Mutating a minibinder against a Roadblock/LAMTOR2 domain protein

The target is a Roadblock/LAMTOR2 domain-containing protein from Acidithiobacillus.

Target sequence: MRTKKMQSILAELNDGSADIDASAIISTEGLMLASAISGEVSEDRAGAVMASISSLADRAMREFKLGNLEQLVMKGRNGYALMIQAGEYAALIVIGYGDGPEWSLALLRSIPAAGAISDLLTPGFGWSMEGPVGIPQGSI

Starting binder: MITARISRSEAIALLRELARQSSVPAGMENTVLDFRDADGRLLRRARPKGAGPRPSIINVIVEPD

The two are predicted to dock like this:
């Protein structure tokens, strides 16, 4: 069942980063498809707030002809909120807390989670793994 | 430019997972991940198969474990 798989993806993301307090998947219409909350964040309120932000951001991107929204980052003194489009119909939301979490690290760690969600919802074409010309590195 | 620093073990796990996935999330379809050592030498690049000629780049600095 897709909901159970989505919940597992969010749980694994949260387990991998101590800074992440909440993660969720919302539809383009603002419906909460899944969530993983470890604090006292209200699921419905977080989903509604982030859906409104996403809608306004989409309008801004159209108004200024900036193309499709890719990611949205809100960095505050005490944490961050990230939104990554996971497919045509869904976005991954990640909320982290702490005095010095690096939002860029949280974004990087969220990419495979967003990709797993994308695989469930919008199968397509994946990543090409490329090395430097003539110098493959065995370390990764 | 976005930069993140991760351990070698995490970089390997991340690249393995991306290679296993069958799609790129819509928010990353024009974003390349450049994995570099501390000296800036490119170790590996993860590129979406549909990325255009001028993708955004996330620089991932790979640190020893």
């Amino acid at each position: 069942m897709r909901t159970k798989k989505m919940q597992s993806i969010l749980a694994e993301l949260n387990d991998g980063s101590a800074d992440i307090d909440a993660s969720a998947i919302i539809s383009t219409e603002g419906l909460m498809l899944a969530s993983a909350i470890s604090g006292e964040v209200s699921e419905d309120r977080a989903g509604a707030v982030m859906a409104s932000i996403s809608s306004l951001a989409d309008r801004a991107m159209r108004e200024f002809k900036l193309g499709n929204l890719e990611q949205l980052v809100m960095k505050g003194r005490n944490g961050y909120a990230l939104m990554i489009q996971a497919g045509e119909y869904a976005a991954l939301i990640v909320i982290g807390y702490g005095d010095g979490p690096e939002w860029s690290l949280a974004l990087l760690r969220s990419i495979p989670a967003a990709g797993a969600i994308s695989d469930l919802l919008t199968p397509g074409f994946g990543w090409s793994m490329e090395g430097p010309v003539g110098i493959p590195q065995g370390s990764i | 430019m976005i930069t993140a620093r991760i351990s070698r073990s995490e970089a390997i796990a991340l690249l393995r997972e991306l290679a296993r996935q069958s799609s790129v999330p819509a928010g990353m379809e024009n974003t390349v991940l450049d994995f570099r050592d501390a000296d800036g030498r490119l170790l590996r690049r993860a590129r979406p198969k549909g990325a255009g000629p001028r993708p955004s780049i996330i620089n991932v600095i790979v640190e020893p474990d």

All structures and binding effects here are computed, and none is measured.

Mutating the binder's Ser22 to Ala and Arg44 to Phe likely disfavors complex formation, and strongly. Ser22, in a loop, hydrogen-bonds to target Asp119, while Arg44, on the third strand, lies against target Met129, Glu130 and Ile140. Alanine removes a hydroxyl and phenylalanine replaces a flexible chain with a rigid ring. No reliable bound model emerges, so the starting binder remains the incumbent, the best design so far.

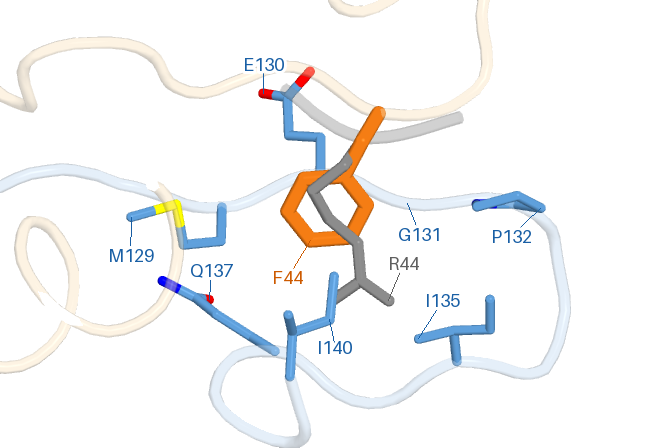
Arg44 to Phe near target Met129, Glu130 and Ile140, with the old side chain gray, the new one orange and target residues blue. The close-ups each come from a single predicted structure, whose polar contacts are dashed; the discussion ignores those that don't recur across predictions.

The Ala46 to Gln, Val62 to Thr mutant honestly looks like a big step backward in the prediction. Ala46 sits on the third strand against target Trp127 and Met129, whereas Val62 only grazes target Ile140. A longer polar side chain may suit that greasy patch poorly, but the model cannot place this binder convincingly, and both mutations are dropped.

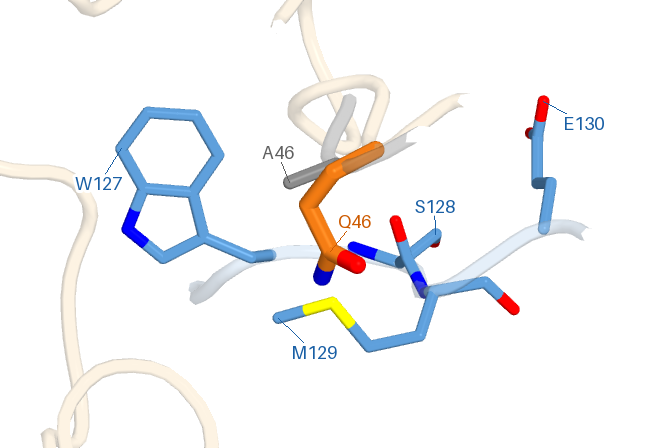
Ala46 to Gln, overlaid on the earlier pose, beside target Trp127 and Met129.

In the next design, Arg16 to Lys and Ser22 to Lys render the binder stickier toward the target, as modelled. Helix position 16 makes no lasting contact either way. Lys22 gives up serine's side-chain hydrogen bond to target Asp119, keeps the backbone one and adds a backbone bond to target Gly126. A positive charge near Asp119 may help, though no salt bridge appears. This becomes the incumbent.

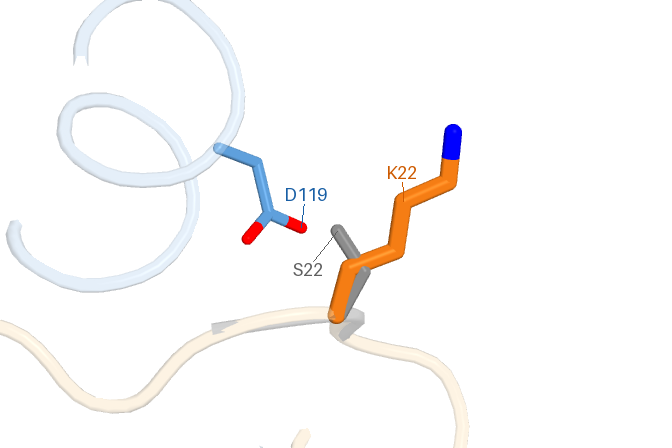
Ser22 to Lys beside target Asp119.

With Arg44 to Met and Gly50 to Arg, the overall complex seems more tightly bound in the prediction. Arg44 touches target Met129 and Ile140 in the incumbent; Met44 keeps Met129 and trades Ile140 for target Glu130 and Gln137. Loop residue Gly50 has no steady partner, but Arg50 reaches target Phe125. Either change could supply useful packing, and both are carried forward, although Lys22 loses its bond to target Gly126.

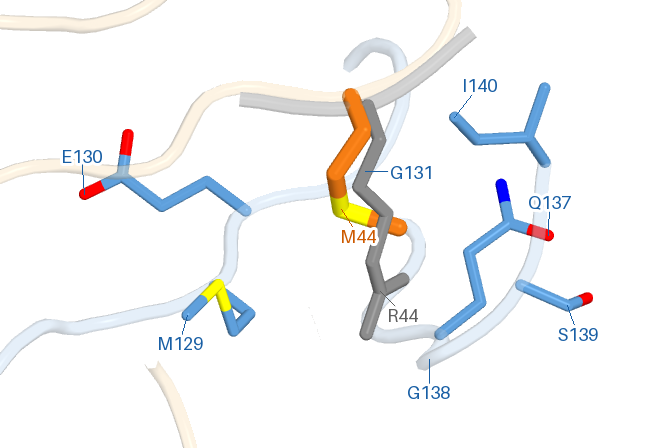
Arg44 to Met among target Met129, Glu130, Gln137 and Ile140.

Changing Leu18 to Trp and Leu33 to Gly likely disfavors complex formation heavily. Leu18, on the helix, contacts target Pro112 and Trp127, and Leu33, on the second strand, contacts target Leu108, Ile111 and Trp127. Tryptophan may crowd this hydrophobic cluster, while glycine could leave a cavity and loosen the strand. The binder finds no dependable placement, and the incumbent stands.

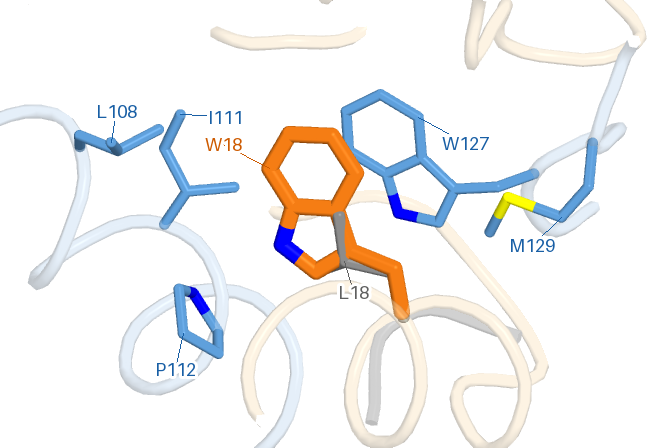
Leu18 to Trp, superimposed on the earlier pose, near target Pro112 and Trp127.

The Arg47 to Gln, Arg50 to Lys mutant looks like a large step backward computationally. Gln47 preserves the third strand's backbone bond to target Ser128 but loses arginine's contact with target Glu130, and Lys50 still touches target Phe125. Removing a positive charge beside that glutamate is a plausible cost, though binder Leu18 also slips off target Pro112. Neither mutation is kept.

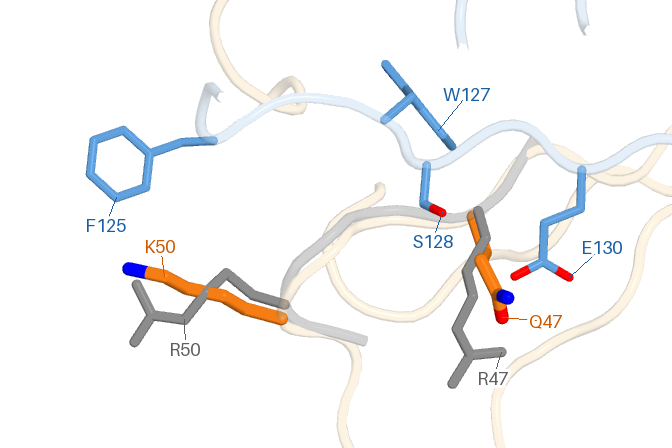
Arg47 to Gln and Arg50 to Lys near target Phe125, Ser128 and Glu130, with the old binder overlaid on the new pose.

Leu18 to Ile and Ala19 to Glu render the binder less sticky toward the target in the model. Ile18 retains target Pro112 and Trp127 and adds Met129, which position 19 touches both before and after. However, binder Leu14 loses target Pro112. Isoleucine is less comfortable in a helix, and glutamate brings charge to a nonpolar neighbor, so either could be responsible. The incumbent stays.

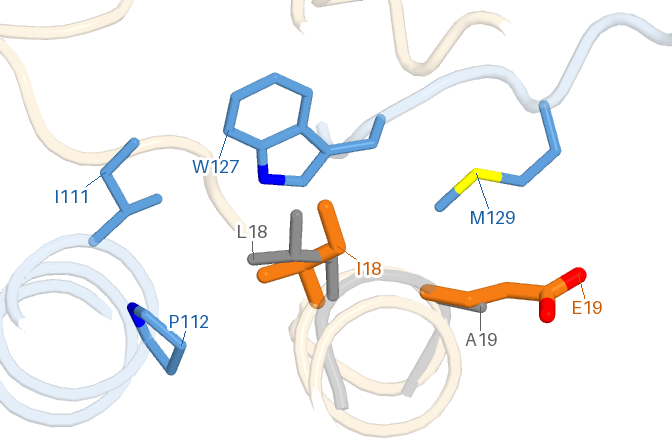
Leu18 to Ile and Ala19 to Glu near target Pro112, Trp127 and Met129.

With Leu18 to Phe and Arg47 to Glu, the predicted complex seems much more loosely bound. The ring adds target Ile111 and Met129 to leucine's contacts, but binder Ala19 loses that same methionine. Glu47 keeps the backbone bond to target Ser128 and stops touching target Glu130, which it would be expected to repel. The extra ring contacts do not rescue the pair, and it is discarded.

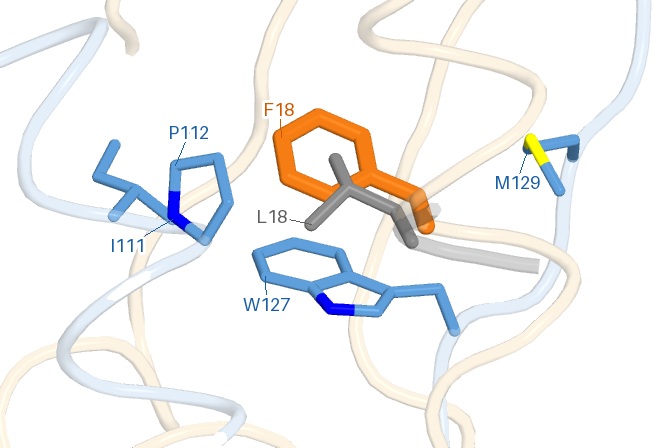
Leu18 to Phe among target Ile111, Pro112, Trp127 and Met129.

Mutating Gln21 to Phe and Met44 to Phe likely disfavors complex formation by a wide margin. Loop residue Gln21 hydrogen-bonds to the backbone of target Pro112, which a phenylalanine side chain cannot do. The ring at 44 may also fit less easily than methionine along target Met129 and Glu130. As with the earlier Phe44 design, no trustworthy complex results, and the incumbent holds.

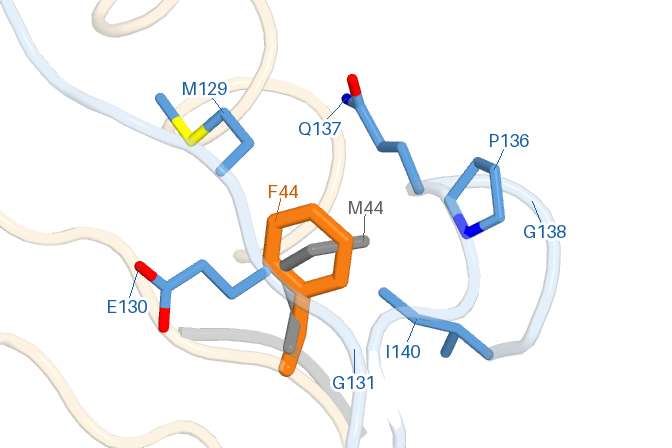
Met44 to Phe near target Met129, Glu130 and Gln137.

The Leu18 to Met, Arg45 to Asn mutant honestly looks like a major step backward, going by the model. Met18 keeps target Trp127 but exchanges Pro112 for Ile111 and Met129, while Asn45 maintains the backbone bond to target Glu130. Elsewhere, binder Leu33 loses target Leu108, and binder Ser23 loses a bond to target Asp119. This suggests the helix repacks at its neighbors' expense, and the pair is dropped.

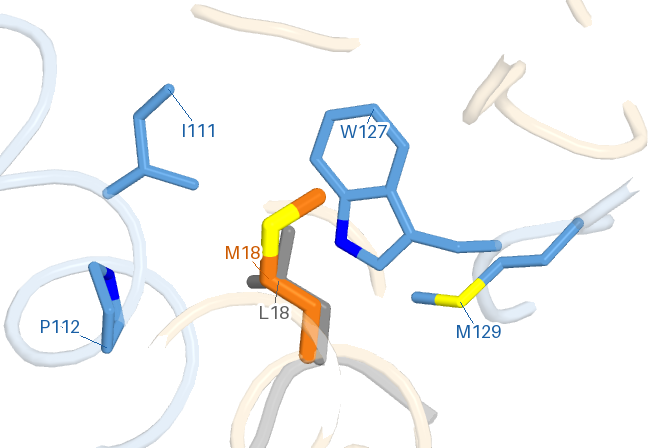
Leu18 to Met among target Ile111, Pro112, Trp127 and Met129.

Leu18 to Gln and Val62 to Tyr are predicted to render the binder far less sticky toward the target. Glutamine brings a polar amide to the nonpolar site between target Pro112 and Trp127, and tyrosine adds bulk to a fourth-strand position that hardly reaches the target. The bound arrangement is too uncertain to separate these effects, so the incumbent keeps both original residues.

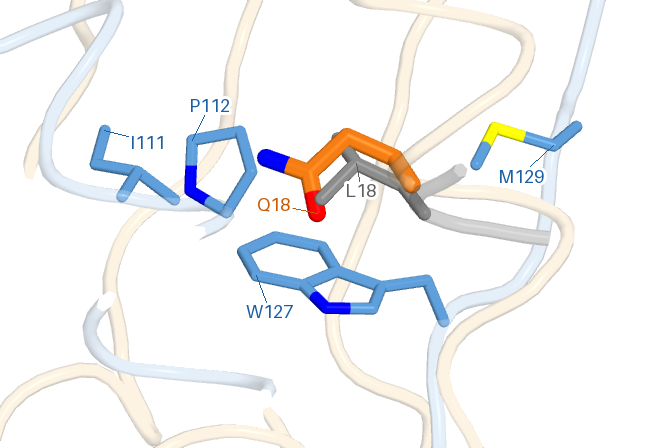
Leu18 to Gln near target Pro112 and Trp127.

With Leu14 to Met and Glu17 to Arg, both on the helix, the modelled complex seems more tightly bound. Met14 stays against target Leu108 but releases Pro112, while Arg17 settles against that proline, which Glu17 only brushes. Arginine's long chain may cover the ring better, and its charge may suit a target with acidic residues nearby. Neither mutation is tested alone, and together they make the new incumbent.

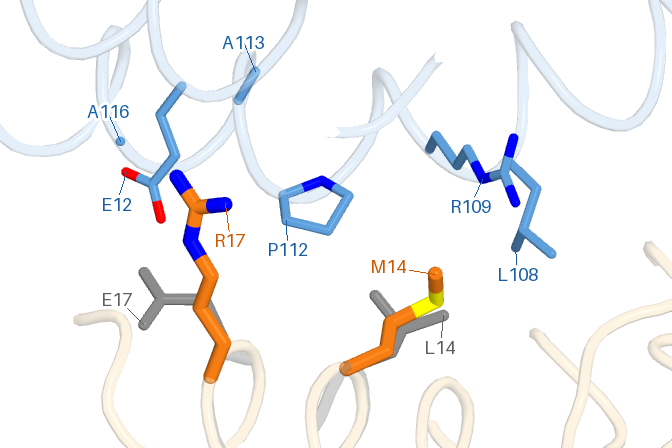
Leu14 to Met and Glu17 to Arg near target Glu12, Leu108 and Pro112.

Changing Ile2 to Ser and Ala4 to Val on the first strand likely disfavors complex formation strongly. Ile2 rests against target Trp103, which serine scarcely reaches. Val4 keeps target Leu105 and Leu108 and adds Ser104, but binder Thr3 loses its backbone bond to that serine. Lost hydrophobic cover or extra bulk could be shifting the strand. Both mutations are set aside.

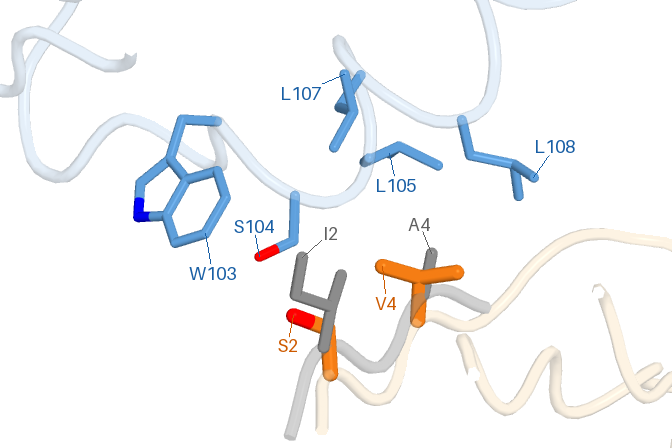
Ile2 to Ser and Ala4 to Val along target Trp103, Ser104, Leu105 and Leu108.

The Ala11 to Tyr, Ala46 to Glu mutant looks like a big step backward in the calculation. Tyr11, on the helix, loses alanine's faint contact with target Ile140. Glu46 still meets target Trp127 and Met129, but brings charge into a hydrophobic patch. Binder Ile6, Leu18 and Ala19 lose target Leu108, Pro112 and Met129, respectively, suggesting that the larger side chains disturb the fit. The incumbent remains.

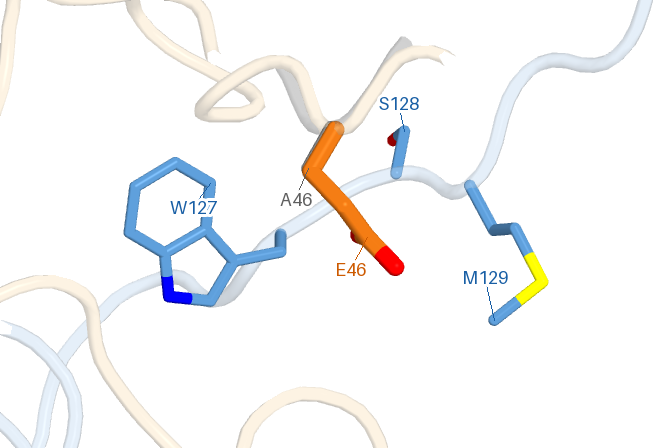
Ala46 to Glu beside target Trp127, Ser128 and Met129.

In the model, Arg17 to Ala and Lys22 to Leu render the binder much less sticky toward the target. Alanine is probably too short to cover target Pro112 as arginine does. Lys22 bonds through its backbone to target Asp119 and Gly124; leucine could too, but may suit the acidic neighbor less than serine or lysine. No credible binding mode remains to check this, and neither mutation is kept.

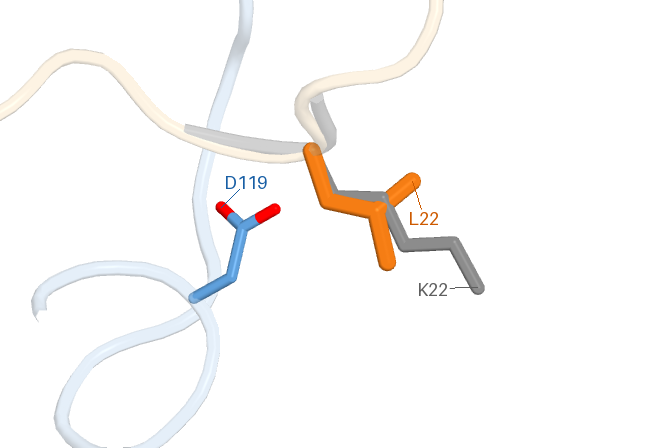
Lys22 to Leu, placed on the earlier pose, beside target Asp119.

With Thr31 to Ser and Leu33 to Lys, the computed complex seems far more loosely bound. Thr31, on the second strand, only skims target Gln71 and Trp127. The likelier culprit is Lys33, which puts a charge where leucine meets target Leu108, Ile111 and Trp127. Like the Gly33 design, this one has no dependable bound model and is dropped.

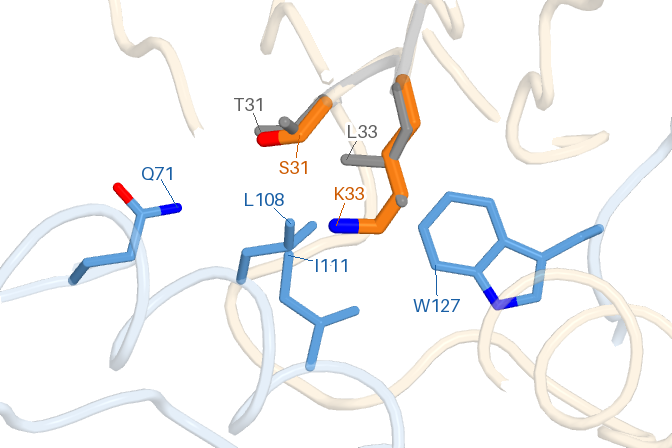
Thr31 to Ser and Leu33 to Lys, overlaid on the earlier pose, near target Gln71, Leu108, Ile111 and Trp127.

Mutating Leu15 to Met and Arg41 to Glu likely leaves complex formation about unaffected. Helix position 15 switches from target Ile140 to Met129, apparently one hydrophobic contact for a comparable one. Loop position 41 has no steady target partner with either charge. Without a clear gain, the incumbent stays.

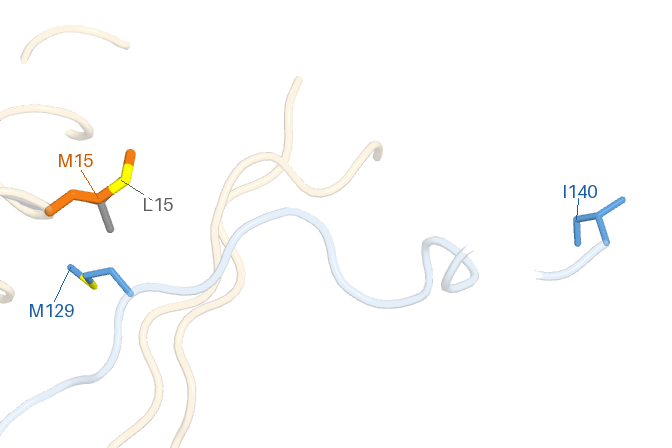
Leu15 to Met near target Met129 and Ile140.

The Val24 to Leu, Lys49 to Thr mutant honestly looks like a large step backward in predicted binding. These loop residues both lie against target Gly126 and Trp127, with Val24 backbone-bonded to target Phe125 and Lys49 to Gly126. Leucine may crowd this stretch, and threonine lacks lysine's reach along the aromatic rings. The model offers no firm placement, and both are discarded.

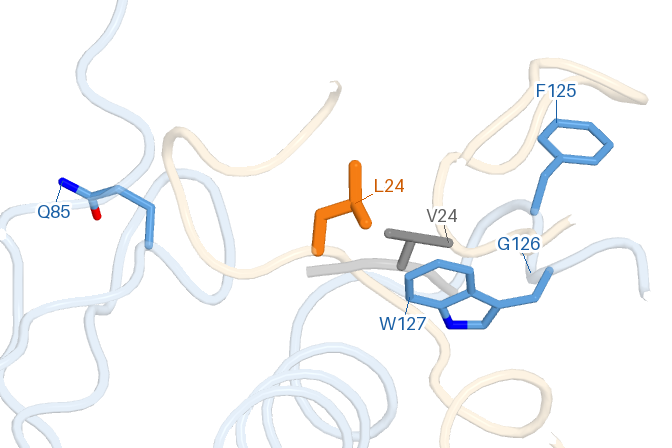
Val24 to Leu, superimposed on the earlier pose, near target Phe125, Gly126 and Trp127.

Arg45 to Pro and Ala46 to Gln render the binder far less sticky toward the target, by prediction. Arg45 pairs with the backbone of target Glu130, and proline, lacking an amide hydrogen, tends to disrupt such strand pairing. Gln46 again puts polar bulk where alanine meets target Trp127 and Met129. No convincing complex emerges, so the incumbent stands.

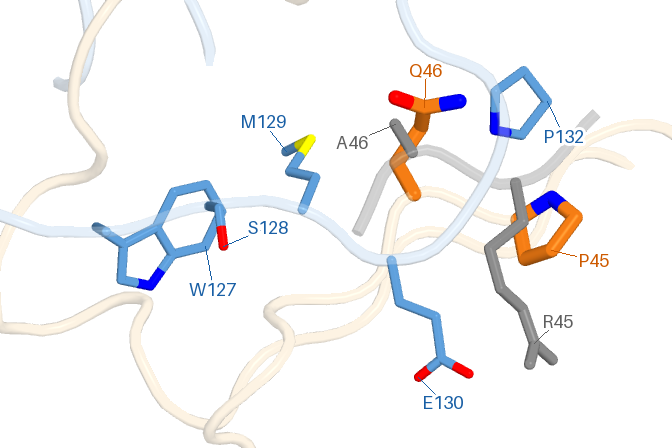
Arg45 to Pro and Ala46 to Gln along target Trp127, Met129 and Glu130.

The best design overall carries Leu14 to Met, Arg16 to Lys, Glu17 to Arg, Ser22 to Lys, Arg44 to Met and Gly50 to Arg. It is predicted to bind far better than the starting binder, with a confidently modelled interface.

Final binder: MITARISRSEAIAMLKRLARQKSVPAGMENTVLDFRDADGRLLMRARPKRAGPRPSIINVIVEPD

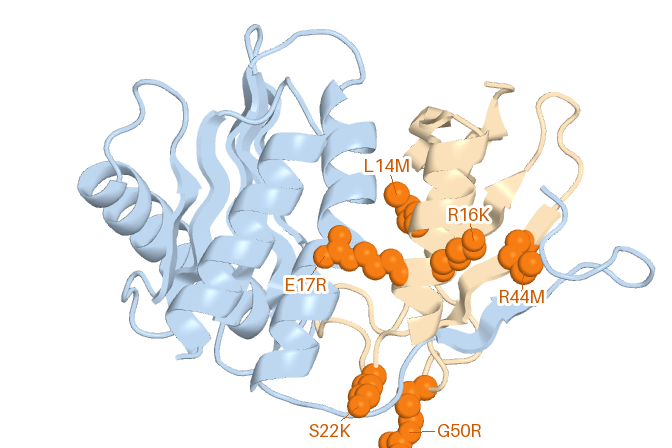
The final complex, with the target pale blue, the binder pale orange and side chains that differ from the start as orange spheres.

Because every mutation comes paired with another, preferences at single positions are inferences. The predictions favor hydrophobic cover for target Trp103, Leu108, Ile111, Pro112, Trp127 and Met129, supplied by binder Ile2, Leu18, Leu33 and a small Ala46. Every design replacing one of those fares worse, even when the new residue touches more of the target.

They also favor preserving the binder's hydrogen-bonding loop from Gln21 to Gly27, which engages target Pro112, Asp119, Phe125 and Gln85, and the backbone pairing of binder Arg45, Arg47 and Lys49 with target Glu130, Ser128 and Gly126. Around that core, long flexible side chains do well: binder Arg17 over target Pro112, Lys22 near Asp119, Arg47 beside Glu130, Arg50 against Phe125, and methionines at 14 and 44.

On the binder, the predictions argue against polar or charged residues at 18, 33 and 46, a cavity at 33, aromatic rings at 18, 21 and 44, proline at 45, and losing the positive charge at 47.